Substitutions in a minibinder against an Emticicia YdhG-like protein

The target is a YdhG-like domain-containing protein from Emticicia.

Target sequence: MMEKNIAVKDIDSYLSFVPEKERIALEELRQQILDLVPDAEEVISYMIPTFKYKGALVGFGYYKTHLSFYFMSSGLRGHFGQDLVGYKHEGSTIHFTADNPLPAEVIRKIVLARIMENEEKAAKKLRVKQAKVIKNKE

Starting binder sequence: SNLTPEEKYEKMVEALDKVPEDEKAEPIRIADKLGLSYQKKFDMLEFLYPDKVEDFLKKYENQ

In silico complex, binder last:
Amino acid sequence: MMEKNIAVKDIDSYLSFVPEKERIALEELRQQILDLVPDAEEVISYMIPTFKYKGALVGFGYYKTHLSFYFMSSGLRGHFGQDLVGYKHEGSTIHFTADNPLPAEVIRKIVLARIMENEEKAAKKLRVKQAKVIKNKE
Amino acid sequence: SNLTPEEKYEKMVEALDKVPEDEKAEPIRIADKLGLSYQKKFDMLEFLYPDKVEDFLKKYENQ
């Protein structure tokens, strides 16, 4: 069983503890996400690699029996069922392996949907903030 | 509901029955080693499994 360093600081440190085959697969997923969201901030949140773009966006994890892709949205659960035929998935978590990686088109679809959710949430917050500023000038 | 943060966390962990044991056991173990409060442990589960926590909260809000 892989023993992760409890205090990993960044995604590079996290990946240094992952066996080579799985590490290569996760580095490919990492690059696919960054290609779609060049402005994403890479962080470790609750011990997992996490990408932020106007909030938490997606993440991934290494486990002894599988890799997980987290799309971090209750509102999109079930949205990708047909796209995920052949992959174990539950709620907002998708399992894959180095030998059966997620297809690039599936990753793109999920990440773009999450971008849209985060942009809509950010736009709503801005409208609320602007409305509050107008009232304070009265 | 009158659940303490500990009770909320313990019941939420029970509700993760479809999550593979090796996957859910690791963040739980690390959270214990880091000494996170039960509220922060619950926040961790909400971050990882927002759909599961949404279902959990709906269940307890309807009681």
């Amino acid at each position: 069983m892989m023993e992760k360093n409890i205090a990993v600081k960044d995604i590079d440190s996290y990946l240094s503890f992952v066996p080579e085959k799985e590490r290569i697969a996760l580095e490919e997923l990492r690059q696919q996400i960054l290609d779609l969201v060049p402005d994403a901030e890479e962080v470790i949140s609750y011990m997992i690699p996490t990408f932020k773009y106007k909030g938490a966006l997606v993440g991934f994890g290494y486990y002894k029996t599988h890799l997980s892709f987290y799309f971090m949205s209750s509102g999109l659960r079930g949205h990708f069922g047909q796209d995920l035929v052949g992959y174990k998935h539950e709620g907002s978590t998708i399992h894959f392996t180095a030998d059966n990686p997620l297809p690039a088109e599936v990753i793109r679809k999920i990440v773009l949907a999450r971008i849209m959710e985060n942009e809509e949430k950010a736009a709503k917050k801005l409208r609320v903030k602007q409305a509050k500023v107008i009232k304070n000038k009265e | 509901s009158n659940l303490t943060p500990e009770e909320k966390y313990e019941k939420m962990v029970e509700a993760l029955d479809k999550v593979p044991e090796d996957e859910k056991a690791e963040p739980i173990r690390i959270a214990d080693k880091l000494g996170l409060s039960y509220q922060k442990k619950f926040d961790m589960l909400e971050f990882l499994y927002p759909d599961k926590v949404e279902d959990f909260l709906k269940k307890y809000e309807n009681q």

Every structure and outcome here is a computed prediction, and no binding has been measured.

What does L48E do in the binder's third helix? It scores far below the starting sequence, which remains the working design. Binder Leu48 rests against target Ile48, and with glutamate there the binder cannot be placed reliably. A likely cause is the cost of taking a charged group out of water and setting it against a hydrocarbon side chain.

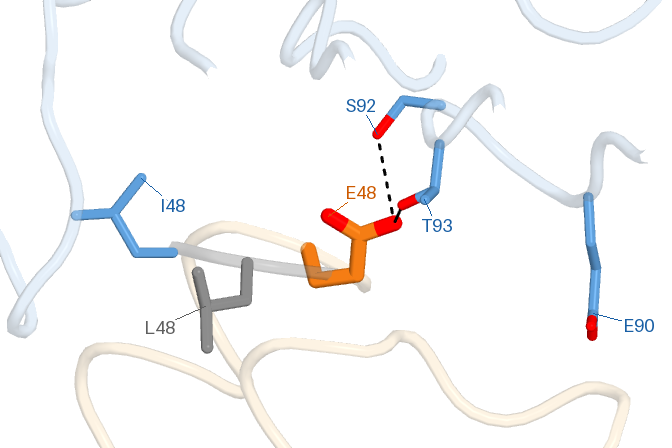
L48E with target Ile48, Glu90, Ser92 and Thr93, showing the old side chain in gray, the new one in orange and target residues in blue. These views use one predicted model apiece and draw its polar contacts as dashes; the text goes by what most predictions agree on, which may be fewer bonds.

How does L34N fare in the second helix? It scores level with the working design and is not kept. Binder Leu34 touches target Ile6 and Met47, whereas the polar asparagine finds no lasting partner. This hydrophobic contact appears to be dispensable.

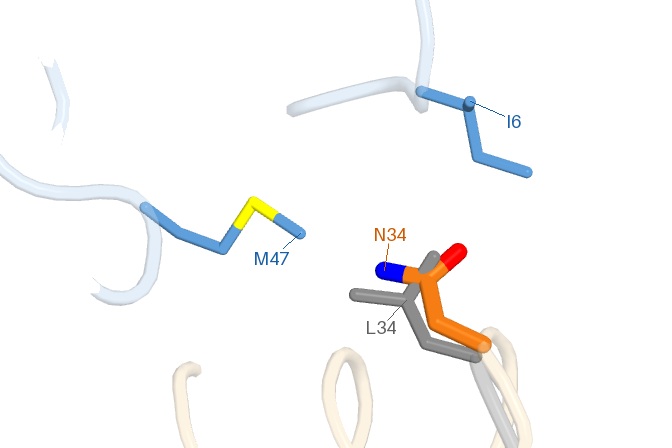
L34N with target Ile6 and Met47.

What happens with L48N, which puts a neutral amide in the third helix? Predicted binding is weaker, and the substitution is dropped. Without the leucine that meets target Ile48, the binder's position becomes uncertain. Since both asparagine and glutamate fall behind, the site probably needs a nonpolar surface, with charge adding a further penalty.

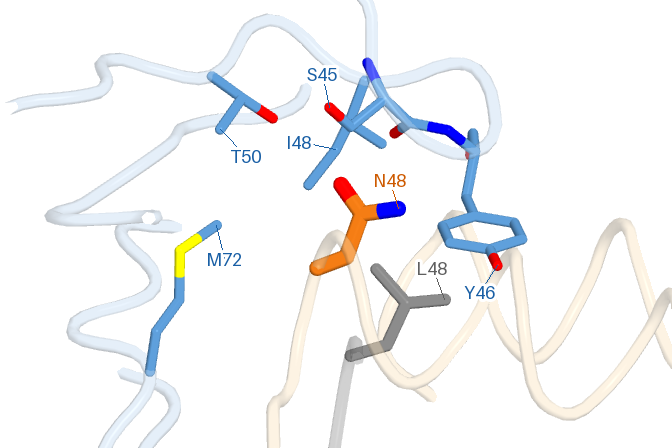
L48N laid onto the earlier design's pose, with target Ser45, Tyr46, Ile48, Thr50 and Met72.

Does T4S, in the loop at the start of the binder, make a difference? The prediction is essentially unchanged, so Thr4 stays. Neither threonine nor serine holds a contact with the target, which suggests that the missing methyl group has no role at the interface.

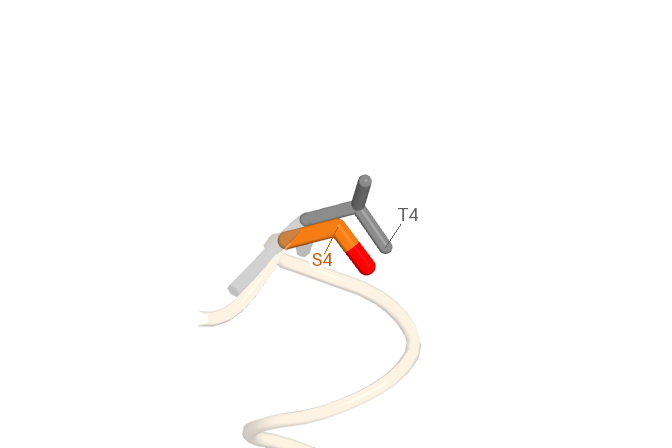
T4S, with no target residue near enough to be drawn.

What comes of P50L in the fourth helix? It comes out behind in the prediction and is set aside. Binder Pro50 sits against target Met72 and Ser73, while the leucine variant has no dependable placement. Leucine is also nonpolar, so the loss may reflect its greater bulk or the absence of proline's restraint on the backbone.

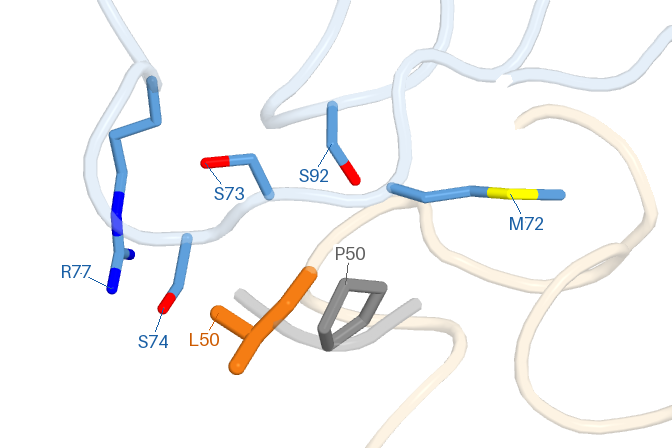
P50L laid onto the earlier design's pose, with target Met72, Ser73, Ser74, Arg77 and Ser92.

And D51F, one residue along that helix? This step scores below the working design and is discarded. Binder Asp51 lies against target Ser74, Arg77 and Gly91, and hydrogen bonds to both the backbone and side chain of target Ser92. A phenyl ring cannot make those bonds, which may be why no clear binding arrangement emerges.

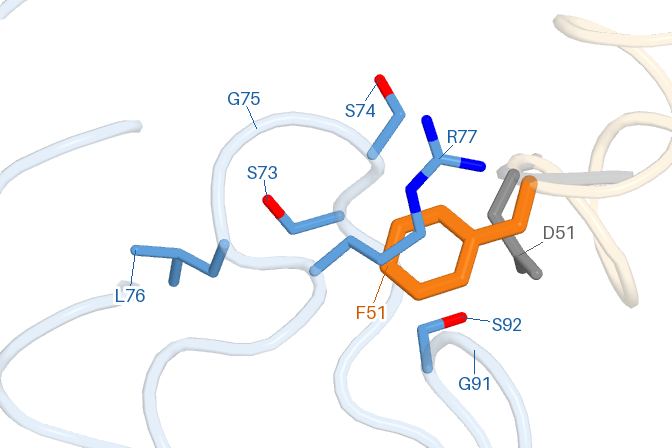
D51F with target Ser73, Ser74, Gly75, Leu76, Arg77, Gly91 and Ser92.

What is the effect of K33V in the second helix? The result is roughly a tie, and Lys33 is retained. Valine meets target Ile6 as lysine does, so that contact seems to need no charge. Elsewhere, binder Glu23 settles against target Tyr70 and binder Glu26 gains a hydrogen bond to target Asn5. However, binder Leu34 leaves target Met47, and binder Lys58 nears the like charge of target Arg77. These shifts may cancel out.

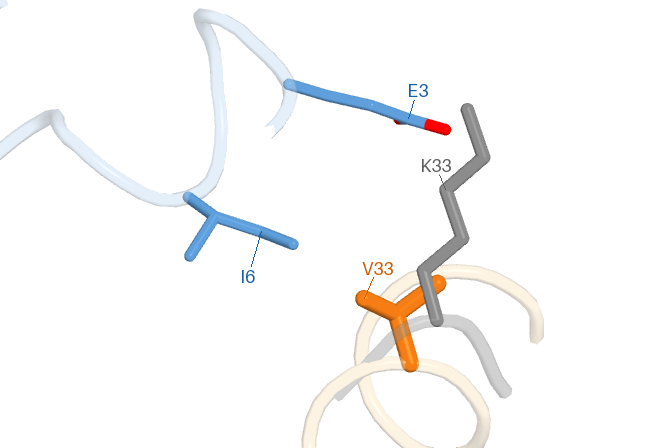
K33V with target Glu3 and Ile6.

How does the fourth helix respond to P50Y? Predicted binding weakens, so proline stays. Its fit against target Met72 and Ser73 gives way to a complex that cannot be modelled with confidence. With both an aromatic and an aliphatic replacement behind, the compact, rigid proline ring looks like the feature that matters.

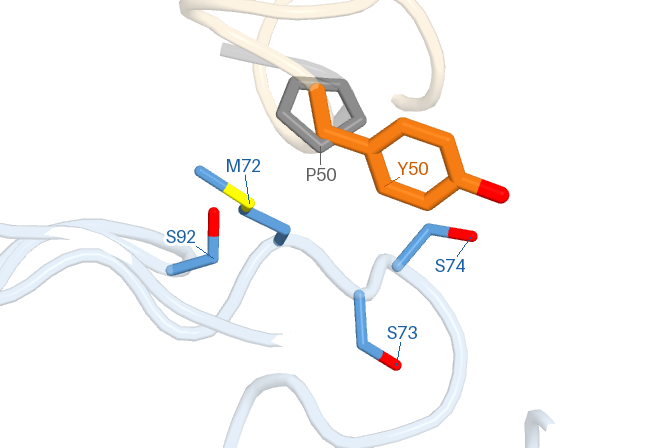
P50Y with target Met72, Ser73, Ser74 and Ser92.

What if E23Q removes a charge from the second helix? It scores about the same and is not adopted. Binder Glu23 lies against target Tyr63 and His66 and hydrogen bonds to target His66, Ser68, Tyr70 and His95. Glutamine only grazes target Lys88, while binder Pro27 comes to rest on target Tyr63. The contacts do not explain why losing that network costs so little.

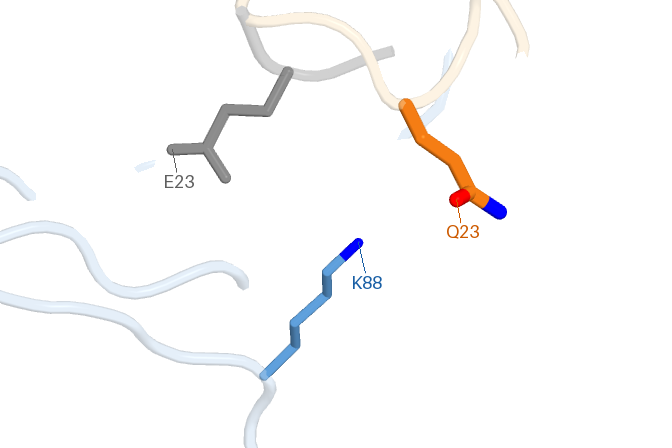
E23Q, with the old binder laid onto the new pose and target Lys88 drawn.

Where does L34E, an added charge in the second helix, leave the design? It comes out even in the prediction, and leucine is kept. Glutamate gives up the contacts with target Ile6 and Met47, while binder Asp22 gains a hydrogen bond to the backbone of target Lys64 and binder Glu23 leans on target Tyr70. As with asparagine, a polar residue is tolerated here, perhaps because it can stay in water.

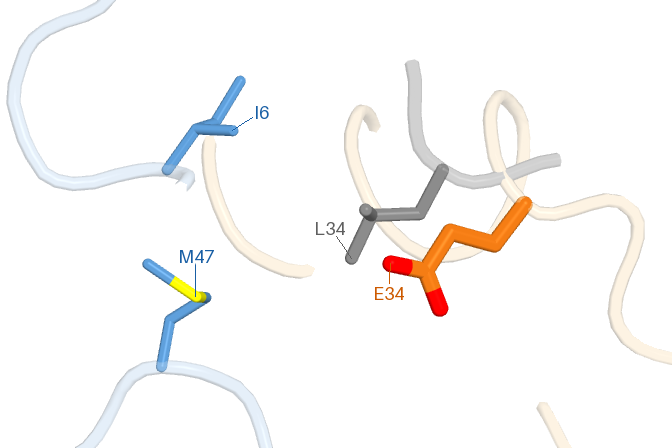
L34E with target Ile6 and Met47.

What does P20Y do in the loop before the second helix? Predicted binding holds steady, and the working design is unchanged. Binder Pro20 touches target His66 and His95, whereas tyrosine meets target Thr93 and hydrogen bonds to the backbone of target Glu90. Binder Glu23 and Pro27 also gain packing against target Tyr70 and Tyr63, respectively. One set of contacts seems to be traded for another of similar worth.

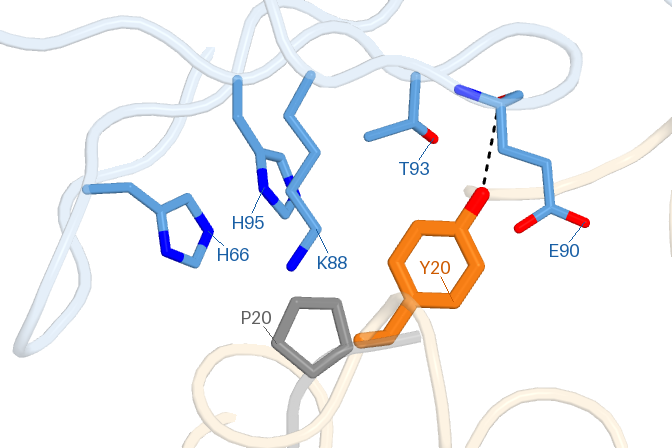
P20Y with target His66, Lys88, Glu90, Thr93 and His95.

How does D51M in the fourth helix compare? It falls behind in the prediction and is dropped. Methionine cannot reproduce the aspartate's hydrogen bonds to target Ser92 or its negative charge beside target Arg77, and the binder's placement becomes doubtful. A flexible side chain loses out just as phenylalanine does, pointing to a need for a short, polar one.

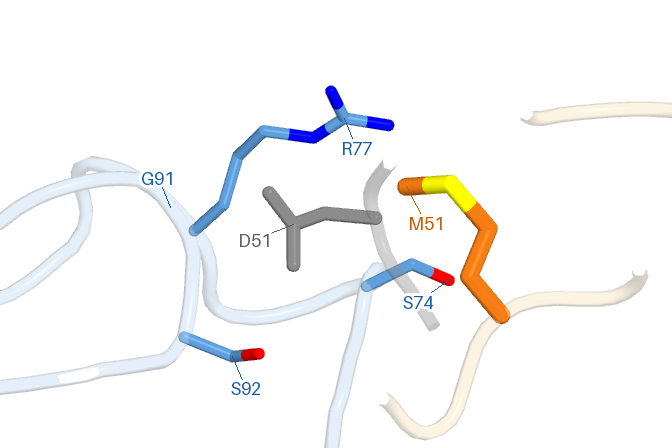
D51M laid onto the earlier design's pose, with target Ser74, Arg77, Gly91 and Ser92.

What follows from D43T in the third helix? It scores on a par with the working design and is not carried forward. Aspartate and threonine both just brush target Tyr46, which suggests a peripheral position. Binder Ile30 picks up target Ile6 as binder Leu34 loses target Met47.

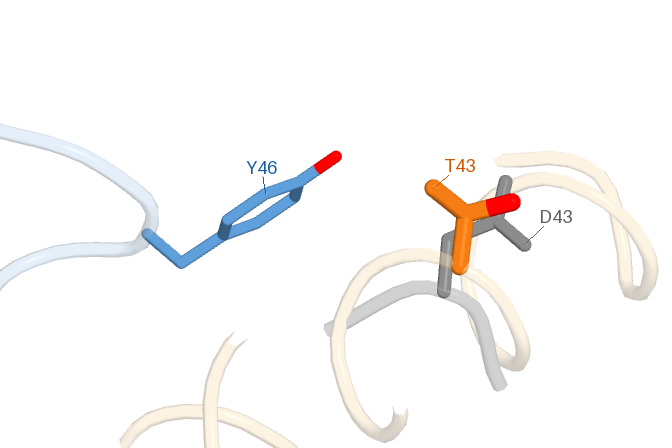
D43T with target Tyr46.

What about Y49K, in the loop between the third and fourth helices? It scores below the working design, so Tyr49 stays. The tyrosine makes only a glancing contact with target Thr93, yet the lysine variant has no reliable docking position. That contact hardly explains the loss. The ring may support the turn between binder Leu48 and Pro50, or a positive charge may be unwelcome there.

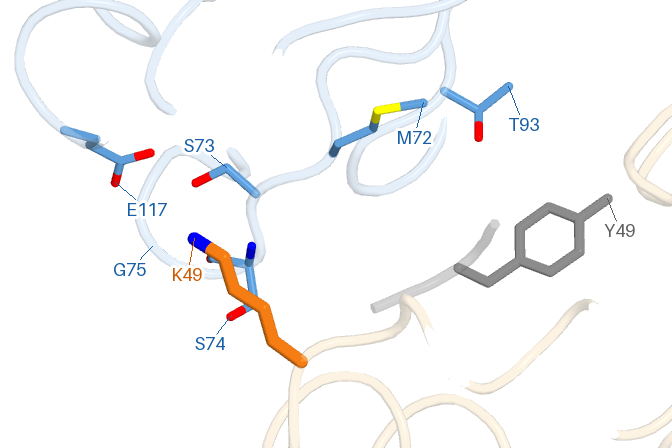
Y49K laid onto the earlier design's pose, with target Met72, Ser73, Ser74, Gly75, Thr93 and Glu117.

What happens when K18G removes a side chain from the loop before the second helix? It comes out ahead in the prediction and becomes the working design. Binder Lys18 rests against target Glu90, which glycine scarcely reaches. Binder Ile30 gains target Ile6 and binder Leu34 loses target Met47, but the same exchange brings no benefit with D43T. The contacts leave the gain unexplained, though glycine may let the loop take a more comfortable shape.

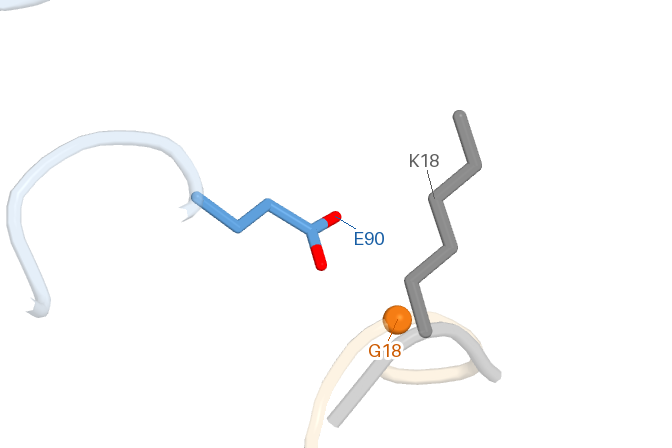
K18G with target Glu90.

How does P27V in the second helix fare on top of K18G? Predicted binding is much stronger, and the substitution joins the working design. Binder Pro27 has no persistent target contact, and valine only skims target Tyr63. More changes nearby: binder Glu26 now lies against target Tyr63, and binder Leu34 against target Tyr46 and Met47. Binder Glu23 loses its hydrogen bond to target His95, and binder Ile30 leaves target Ile6. Proline lacks the backbone amide hydrogen that helices use for bonding, so replacing it plausibly lets this helix form and seat better.

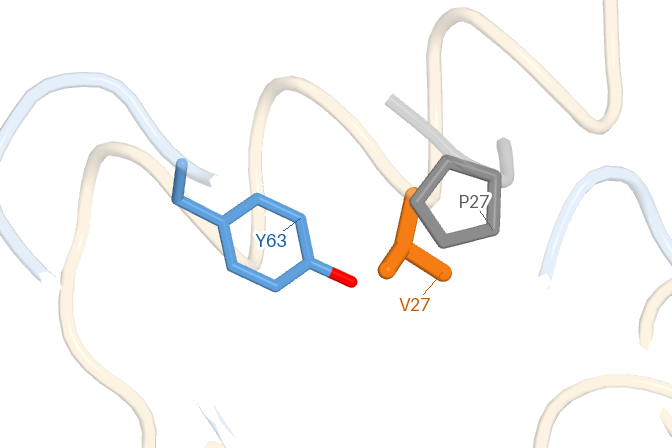
P27V with target Tyr63.

What does E23S do in the second helix of the K18G+P27V design? It scores far below the working design and is rejected. Serine keeps the contact with target Tyr63 but loses the hydrogen bonds to target His66, Ser68 and Tyr70, presumably because it is too short. Binder Glu54 also loses its hydrogen bond to target Ser74. Since E23Q gives up the Glu23 network at no clear cost, those bonds cannot be the whole explanation. Side-chain length may matter, or the network may count for more once K18G+P27V is present.

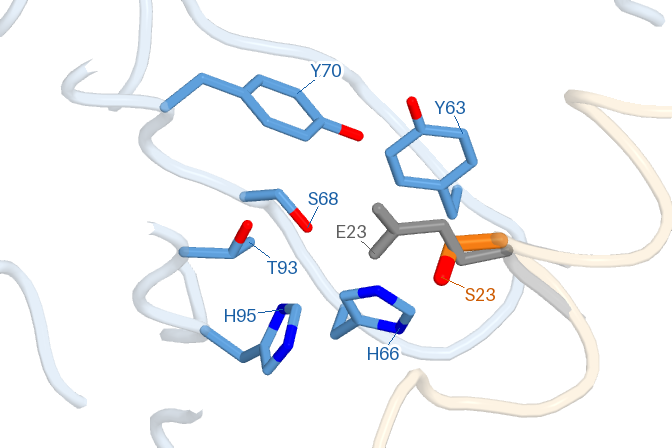
E23S with target Tyr63, His66, Ser68, Tyr70, Thr93 and His95.

Which design is best overall? K18G+P27V comes out far ahead of the start in the prediction, with a confidently modelled interface.

Final binder sequence: SNLTPEEKYEKMVEALDGVPEDEKAEVIRIADKLGLSYQKKFDMLEFLYPDKVEDFLKKYENQ

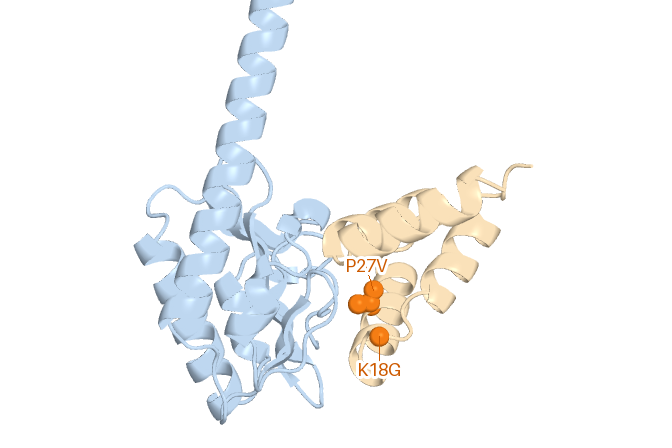
The whole final complex, with the target in pale blue, the binder in pale orange and the side chains changed by K18G+P27V as orange spheres.

What does this target want from a binder? The predictions favor preserving binder positions 48 to 51: a hydrophobic Leu48 against target Ile48 and Tyr70, an aromatic Tyr49 beside target Tyr70, a compact Pro50 against target Met72 and Ser73, and a short, acidic Asp51 bonded to target Ser92. In the final design they also favor a long, polar Glu23 reaching target His66, Ser68 and Tyr70. Glycine at binder position 18 and valine at 27 supply the gains, probably through backbone shape more than direct contact.

Other modelled contacts are untested by substitution. Binder Phe47 covers a patch including target Tyr46 and Met72, binder Lys52 forms a salt bridge with target Glu90, and binder Glu54 and Asp55 pair with target Arg77. Binder positions 4, 20, 33, 34 and 43 tolerate the changes tried in the starting design. The predictions disfavor polar or acidic residues at binder position 48, lysine at 49, bulky residues at 50, hydrophobic ones at 51, serine at 23 and proline at 27.